# A helical minibinder for a bacterial DUF3303 domain-containing protein

The binder covers a mostly helical surface of a bacterial DUF3303 domain-containing protein, where aromatic and methionine side chains lie among charged ones. All structures and changes in binding described here are predictions of a computational model, not observations.

Target sequence: MQFFVVTCVVPSETQDEGYTAFIKYMEDGALMDKFEGFELVARLHMPESGELCIICKAADNKALFKHFMFWRSAFGCEFLYRPALTCAEMVEMQKLHNSEMESKGF

Starting binder, 77 residues: MSESEEVLARLEAGDDSLEVLDEAFEAFRRDVDESELDSGLSIAFRRYDKYFDRGDLERMEVVAEFAKILARAVRDQ

The two are predicted to dock like this:
């Protein structure tokens, strides 16, 4: 599964009812936080600006969308998905890049 | 028995026809029973999860709108 950093903007028009629904969603066991192909690492809320920052792992776009699409559909939340690498993954990628550049004479 | 209670009972019994979902909308618009709001939201989350796995975009949209109306009603209590 790949890491993603996801930023969310909650429209001011729906923020109160969205977070009211979120209370019940969490009380019901957060059904769309835990399923095959998806792992929630962190979800942090910044209510002063109506934003969230989410760190998660997803196997594919369908798994990623299952976690977020309810909130977009119901409350108009907007999501920006950015694939991300761990420190170990970034080191491995850079070593491969360096090796490839060396073999091509760069 | 309120109109919203009757519609929730049909949804709990497993009826997922678009007609019943639309009737749920209209029942909650006309006669919001505060005792049914939490149950309605719980059903909406479960139904959205089901319809997403099934790829049923139309029912997903209906249920999301239903959840929005219910959340607004809970907020206004």
């Amino acid at each position: 599964m790949q890491f993603f950093v996801v930023t969310c903007v909650v429209p001011s028009e729906t923020q109160d009812e969205g977070y009211t629904a979120f209370i019940k969603y969490m009380e019901d066991g957060a059904l769309m936080d835990k399923f095959e192909g998806f792992e929630l690492v962190a979800r942090l809320h910044m209510p002063e600006s109506g934003e969230l920052c989410i760190i998660c792992k997803a196997a594919d776009n369908k798994a990623l969308f299952k976690h977020f699409m309810f909130w977009r559909s119901a409350f108009g939340c907007e999501f920006l998905y950015r694939p991300a690498l761990t420190c170990a993954e970034m080191v491995e990628m850079q070593k491969l890049h360096n090796s490839e550049m060396e073999s091509k004479g760069f | 028995m309120s109109e919203s209670e009757e519609v929730l009972a049909r949804l709990e019994a497993g009826d997922d026809s678009l007609e019943v979902l639309d009737e749920a909308f209209e029942a909650f618009r006309r006669d919001v029973d505060e005792s049914e709001l939490d149950s309605g939201l719980s059903i909406a989350f479960r139904r959205y999860d089901k319809y997403f796995d099934r790829g049923d975009l139309e029912r997903m949209e209906v249920v999301a709108e239903f959840a929005k109306i219910l959340a607004r009603a809970v907020r206004d209590q």

Binder helix 3 lays Phe45, Tyr48 and Phe52 across target Tyr25, Phe65, Met69 and Phe70, while helix 4 reaches target Glu17, Thr20 and Phe75. All mutations are in the binder. Each mutant is built on and compared with the parent sequence, the best design so far.

## The helix 3 aromatics and their neighbours

The first mutant pairs p.Phe52Ile with p.Arg72Phe. Phe52 rests on target Lys62, Phe65, Lys66 and Met69, and Arg72 forms a salt bridge with target Glu17. Predicted affinity falls. Ile52 shifts to target Met32, Phe35 and Lys66, while Phe72 lies against target Thr14 and Glu17 with no charge to offer. Binder Tyr48 also loses its hydrogen bonds and Asp49 its salt bridge, suggesting a wider disturbance.

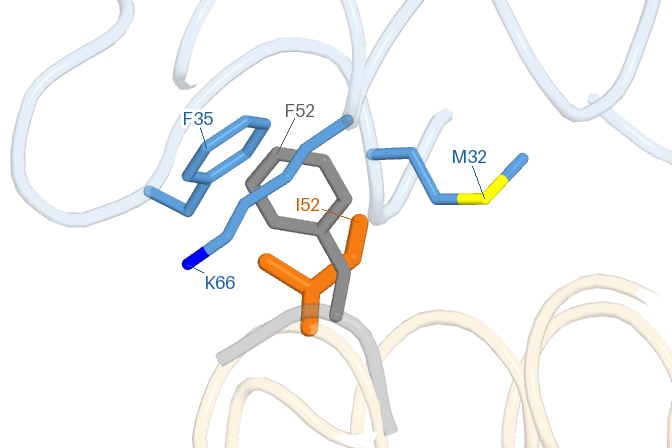
Close-up of p.Phe52Ile near target Met32, Phe35 and Lys66, with the old binder laid onto the new pose (old side chain gray, new orange, target residues blue). Each close-up shows one of several predicted models, with close polar atoms joined by dashes; a bond that most other predictions lack is treated as absent in the text.

Next come p.Asp53Ser, at a salt bridge to target Lys66, and p.Ala67Val, at a contact with target Phe70. The modelled interface deteriorates sharply, leaving no reliable pose. The lost charge or the added bulk could be responsible.

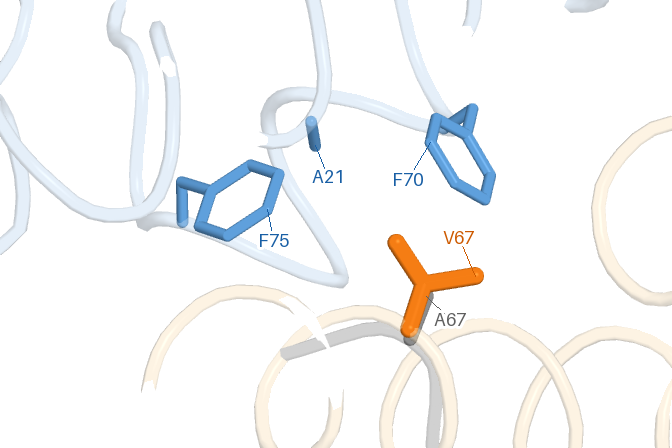
The p.Ala67Val site with target Ala21, Phe70 and Phe75.

The mutations p.Val7Ala and p.Glu61Asp alter residues with no lasting target contact. Predicted affinity is essentially unchanged. Neither replacement engages the target, and the parent sequence stays.

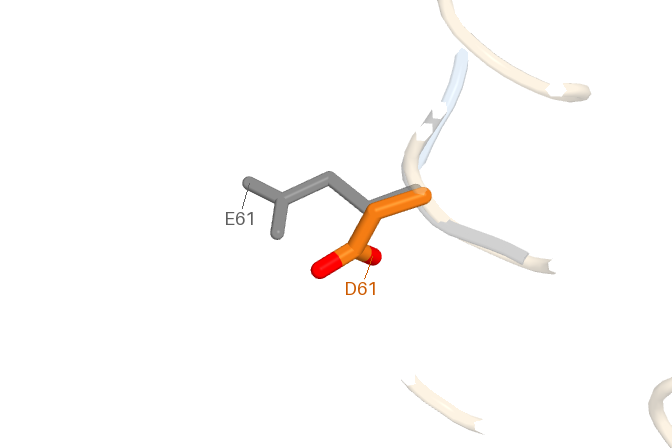
The p.Glu61Asp site, with no target residue near enough to draw.

One mutant combines p.Ser42Tyr, p.Phe45Leu, p.Arg46Tyr and p.Phe52Tyr. Ser42 hydrogen-bonds to target Asp28, Phe45 contacts target Ala21, Lys24, Tyr25 and Phe70, Arg46 grazes target Leu31, and Phe52 covers the patch around target Phe65. Predicted affinity falls steeply, and the binder cannot be placed with confidence. Altering both phenylalanines may disrupt the central packing, though no mutation is isolated.

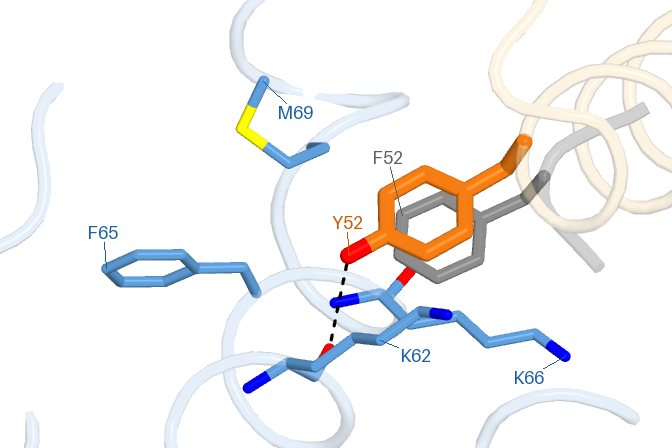
The p.Phe52Tyr site with target Lys62, Phe65, Lys66 and Met69.

With p.Ser42Glu and p.Phe52Ile, the residues facing target Asp28 and Phe65 change together. The modelled interface deteriorates severely, and no dependable pose emerges. Glu42 may repel target Asp28, compounding the loss of the ring.

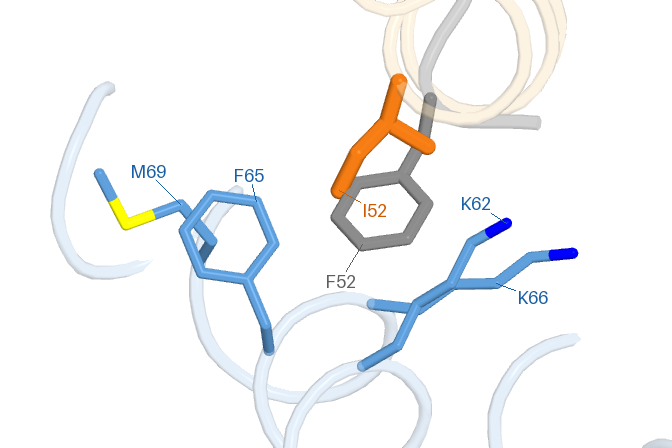
The p.Phe52Ile site with target Lys62, Phe65, Lys66 and Met69.

Another mutant carries p.Asp38Trp, p.Phe52Val and p.Ala71Arg. Besides the Phe52 patch, these affect Asp38 against target Lys24 and Ala71 against target Glu17, Ala21 and Phe75. Predicted affinity falls a long way, with the pose unresolved. Valine probably underfills the ring's place, and arginine may crowd a site suited to alanine.

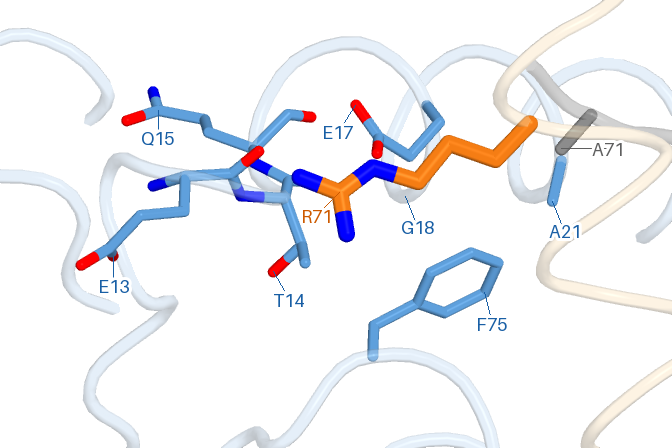
The p.Ala71Arg mutant laid onto the earlier pose, near target Glu17, Ala21 and Phe75.

## The Met69 patch and the Met32 loop

In the mutant with p.Val20Phe and p.Tyr48Phe, Val20 has no steady partner, whereas Tyr48 lies on target Met69 and Phe70 and hydrogen-bonds to target Ser73 and the Met69 backbone. The modelled interface improves, and both mutations enter the parent sequence. Phe48 keeps the packing without the hydrogen bonds, and Phe20 stays out of contact. Binder Asp49 now meets target Leu31, and Glu61 hydrogen-bonds to target Ser73. The ring seems to matter more than its hydroxyl, which is costly to strip of water.

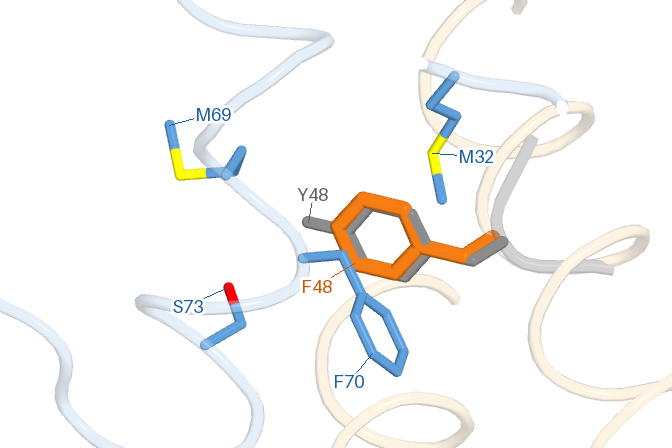
The p.Tyr48Phe site with target Met32, Met69, Phe70 and Ser73.

None of the residues changed by p.Phe28Tyr, p.Ser39Pro and p.Ile69Val holds a stable contact with the target. Predicted affinity falls heavily, and no credible pose remains. Contacts do not explain this, though proline could distort helix 3.

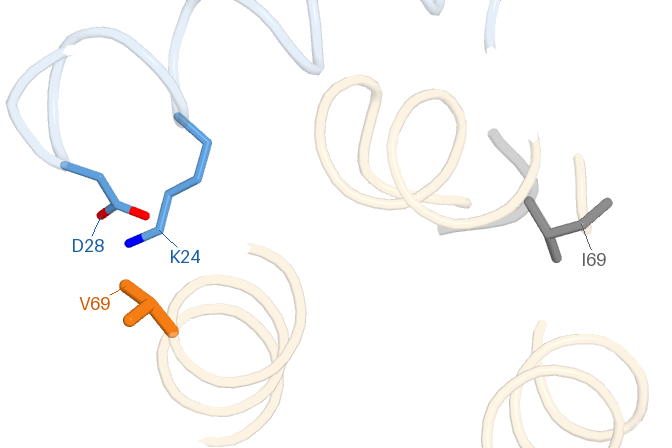
The p.Ile69Val mutant laid onto the earlier pose, with target Lys24 and Asp28.

The pair p.Gly40Ala and p.Asp49Gln replaces a glycine with no steady contact and an aspartate that touches target Leu31 and salt-bridges target Lys66. Predicted affinity rises, so both are kept. Gln49 gives up the bridge and settles on target Met32, as does binder Phe45, which leaves target Ala21 and Lys24. A neutral side chain may suit this nonpolar loop residue, and Ala40, still without a partner, may stabilize the helix.

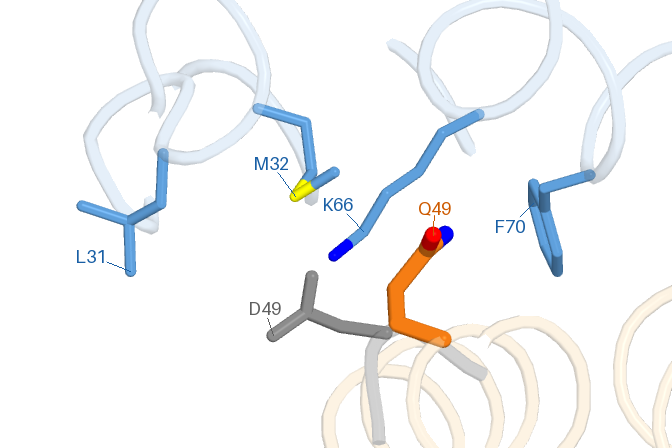
The p.Asp49Gln site with target Leu31, Met32, Lys66 and Phe70.

## The target helix from Asp16 to Asp28

The mutations p.Ser42Pro and p.Ala71Val change the hydrogen-bond partner of target Asp28 and the alanine against target Glu17 and Phe75. Here the modelled interface deteriorates. Pro42 rests on target Lys24 without that bond, and Val71 trades target Phe75 for Thr20. New salt bridges, from binder Asp38 to target Lys24 and binder Arg75 to target Asp16, apparently cannot compensate. Both replacements are also poorer helix formers.

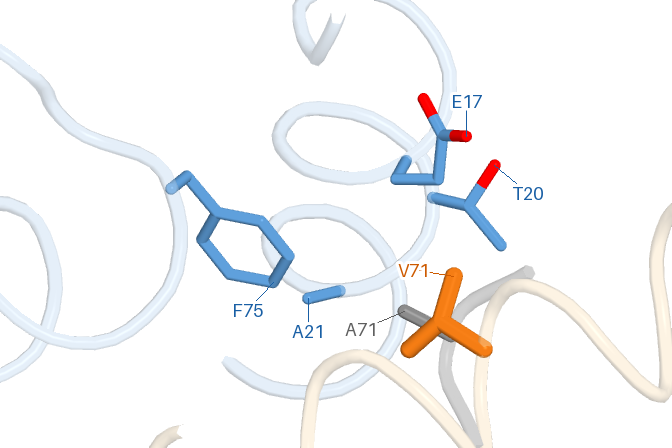
The p.Ala71Val site with target Glu17, Thr20, Ala21 and Phe75.

The following mutant joins p.Leu41Ala, p.Phe66Leu, p.Lys68Arg and p.Val74Leu. Leu41 touches target Ala21 and Lys24, Lys68 target Ala74 and Phe75, and Val74 target Thr20, while Phe66 has no regular partner. The modelled interface improves, making this the parent sequence. Ala41 retains target Lys24, Arg68 keeps the lysine's partners, Leu74 only brushes target Thr20 and Lys24, and Leu66 remains uninvolved. Binder Asp38 gains a salt bridge and a backbone hydrogen bond with target Lys24, although it nears the like-charged target Asp28. A smaller residue 41 may allow this approach.

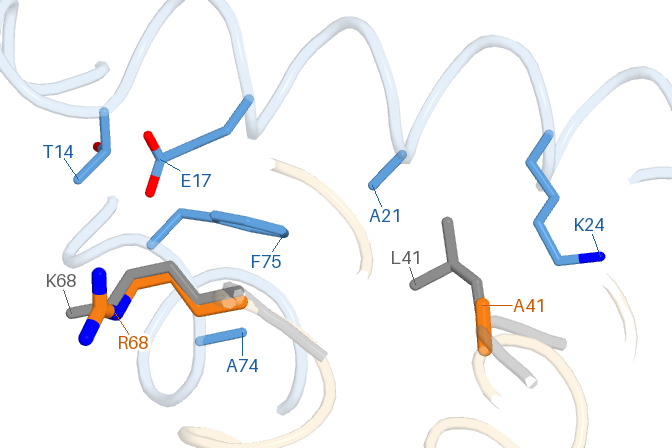
The p.Lys68Arg and p.Leu41Ala sites with target Ala21, Lys24, Ala74 and Phe75.

The reversion p.Ala41Leu, beside target Lys24, comes with p.Arg47Ala and p.Arg75Ala. Arg47 lacks a steady contact, but Arg75 lies on target Asp16 and Thr20 and salt-bridges target Glu17. Predicted affinity falls. Ala75 reaches only target Thr20, and although Leu41 regains target Ala21, the backbone hydrogen bond between binder Asp38 and target Lys24 disappears. Losing a positive charge at the acidic patch plausibly contributes.

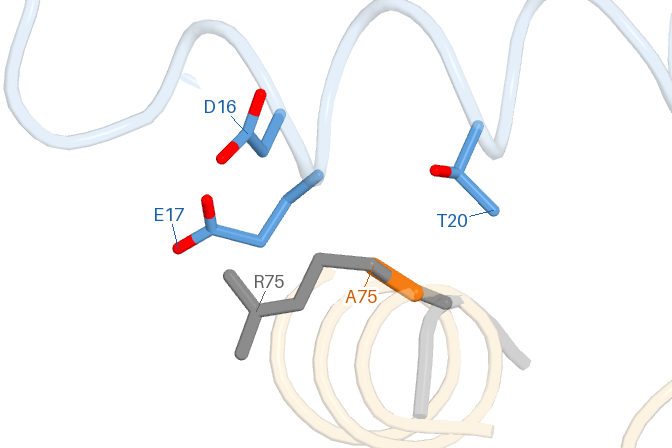
The p.Arg75Ala site with target Asp16, Glu17 and Thr20.

## Around Ser73 and Thr20

With p.Phe48Leu and p.Ala64Ile, the ring on target Met69, Phe70 and Ser73 changes alongside the alanine on target Ser73 and Ala74. The modelled interface deteriorates drastically, yielding no trustworthy pose. Leucine may cover too little surface, or isoleucine may wedge the helices apart.

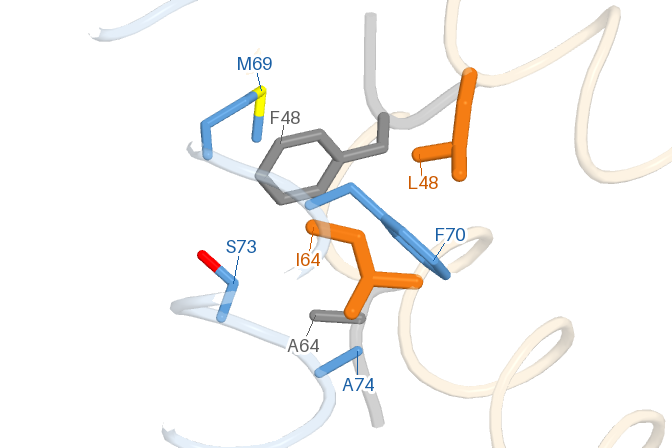
The p.Ala64Ile and p.Phe48Leu sites with target Met69, Phe70, Ser73 and Ala74.

The mutation p.Val7Ala returns with p.Phe25Val and p.Leu74Lys. Of the old residues, only Leu74 meets the target, lightly, at Thr20 and Lys24. Predicted affinity rises, and all three are carried forward. Lys74 packs against target Thr20 and binder Arg72 regains target Glu17, while Ala7 and Val25 make no steady contact. Binder Asp38 loses both its salt bridge and its closeness to target Asp28. Lysine may suit this polar edge, but an indirect effect of Val25 is also possible.

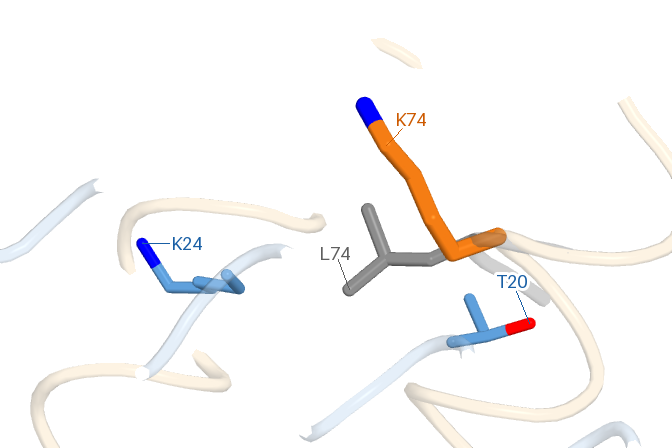
The p.Leu74Lys site with target Thr20 and Lys24.

## The charged rim and the aromatic centre

A further mutant carries p.Ser42His, p.Asp53Glu and p.Arg75Gln. Ser42 now hydrogen-bonds to target Lys24. Asp53 has a backbone hydrogen bond with target Lys62 and a salt bridge with target Lys66, and Arg75 spans target Asp16, Glu17 and Thr20. The modelled interface deteriorates. Glu53 preserves its interactions, but His42 switches to target Asp28 and Gln75 loses target Glu17, again hinting that position 75 needs its charge.

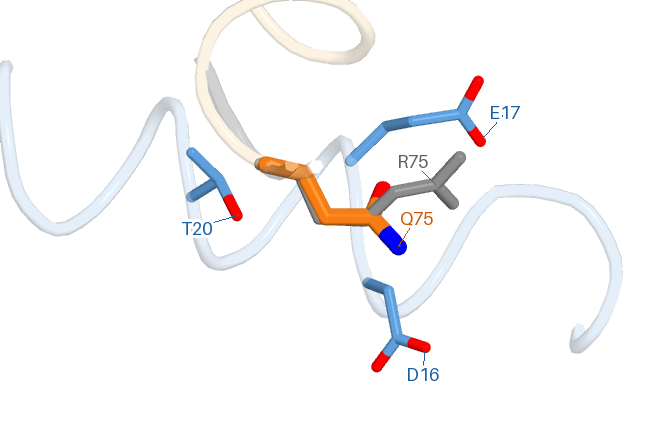
The p.Arg75Gln site with target Asp16, Glu17 and Thr20.

The set p.Phe45Tyr, p.Phe48Val, p.Arg68Asn and p.Arg72His spans both contacting helices. Phe45 sits on target Tyr25, Met32 and Phe70, and Phe48 on target Met69, Phe70 and Ser73. Arg68 touches target Phe75 and hydrogen-bonds to the target Ala74 backbone, and Arg72 meets target Glu17. Predicted affinity falls sharply, leaving the pose uncertain. Losing the ring at 48 is one likely cause among several.

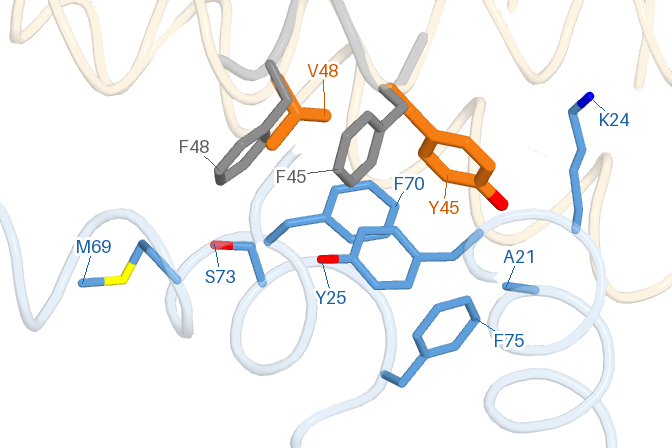
The p.Phe45Tyr and p.Phe48Val mutant laid onto the earlier pose, with target Tyr25, Met69, Phe70 and Ser73.

In p.Phe45Leu, p.Phe52Leu and p.Arg72Ile, aliphatic residues replace the rings near target Tyr25 and Phe65 and the arginine on target Glu17. The modelled interface deteriorates greatly. Ile72 still touches target Glu17, but Leu45 loses target Met32 and Leu52 keeps only target Met69. The backbone hydrogen bonds at binder Asp38 and Asp53 vanish too, suggesting that the rings help seat helix 3.

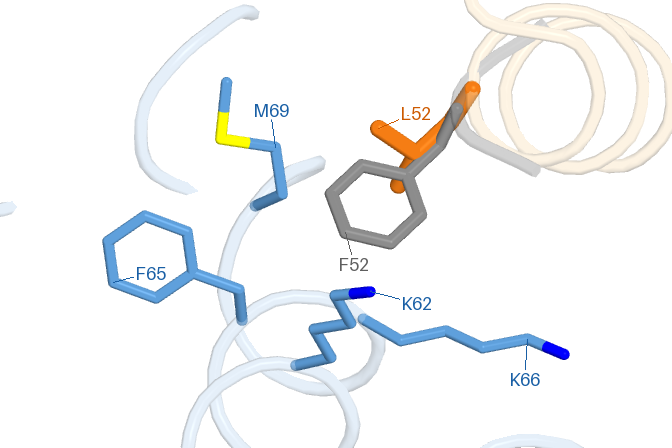
The p.Phe52Leu site with target Lys62, Phe65, Lys66 and Met69.

Pairing p.Phe45Leu with p.Phe52Met changes the same rings and leaves Arg72 alone. Predicted affinity falls steeply. Leu45 again misses target Met32, Met52 reaches only target Lys66 and Met69, and the same hydrogen bonds are lost. Hydrophobicity alone appears insufficient, though the shares of the two positions remain unknown.

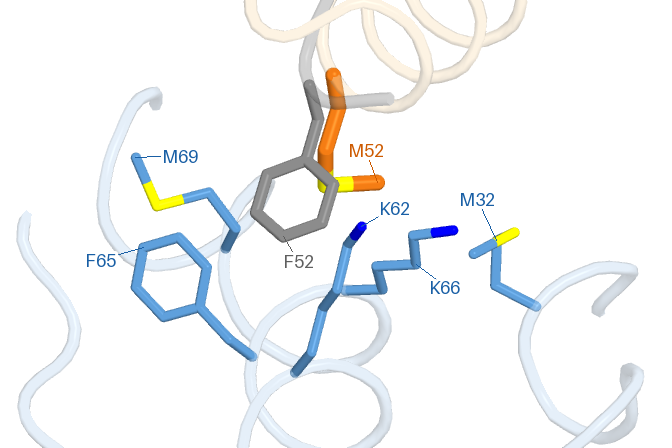
The p.Phe52Met site with target Met32, Lys62, Phe65, Lys66 and Met69.

## The whole interface

The best design is the parent sequence established by p.Val7Ala, p.Phe25Val and p.Leu74Lys. It retains the earlier Phe20, Ala40, Ala41, Phe48, Gln49, Leu66 and Arg68. Its pose is confidently modelled, and its predicted affinity is far above that of the start.

Final binder: MSESEEALARLEAGDDSLEFLDEAVEAFRRDVDESELDSAASIAFRRFQKYFDRGDLERMEVVAELARILARAKRDQ

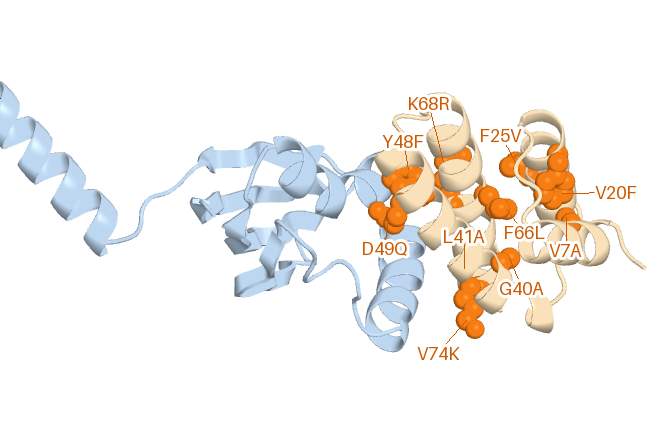
The final complex, with the target pale blue, the binder pale orange and side chains that differ from the start as orange spheres.

The predictions favor phenylalanine at binder positions 45, 48 and 52, covering target Tyr25, Met32, Phe65, Met69 and Phe70, with neutral Gln49 beside target Met32. They favor alanine at binder positions 64, 67 and 71, and small residues at 41 and 42 next to target Lys24. At the rim they favor an acid at binder position 53 for target Lys66, Arg68 against target Ala74 and Phe75, and positive side chains at 72, 74 and 75 along target Asp16, Glu17 and Thr20.

They disfavor aliphatic replacements for the rings, extra bulk at the contacting alanines, proline in helix 3 and neutralizing Arg75. Because every mutant combines mutations, each single-position preference remains an inference.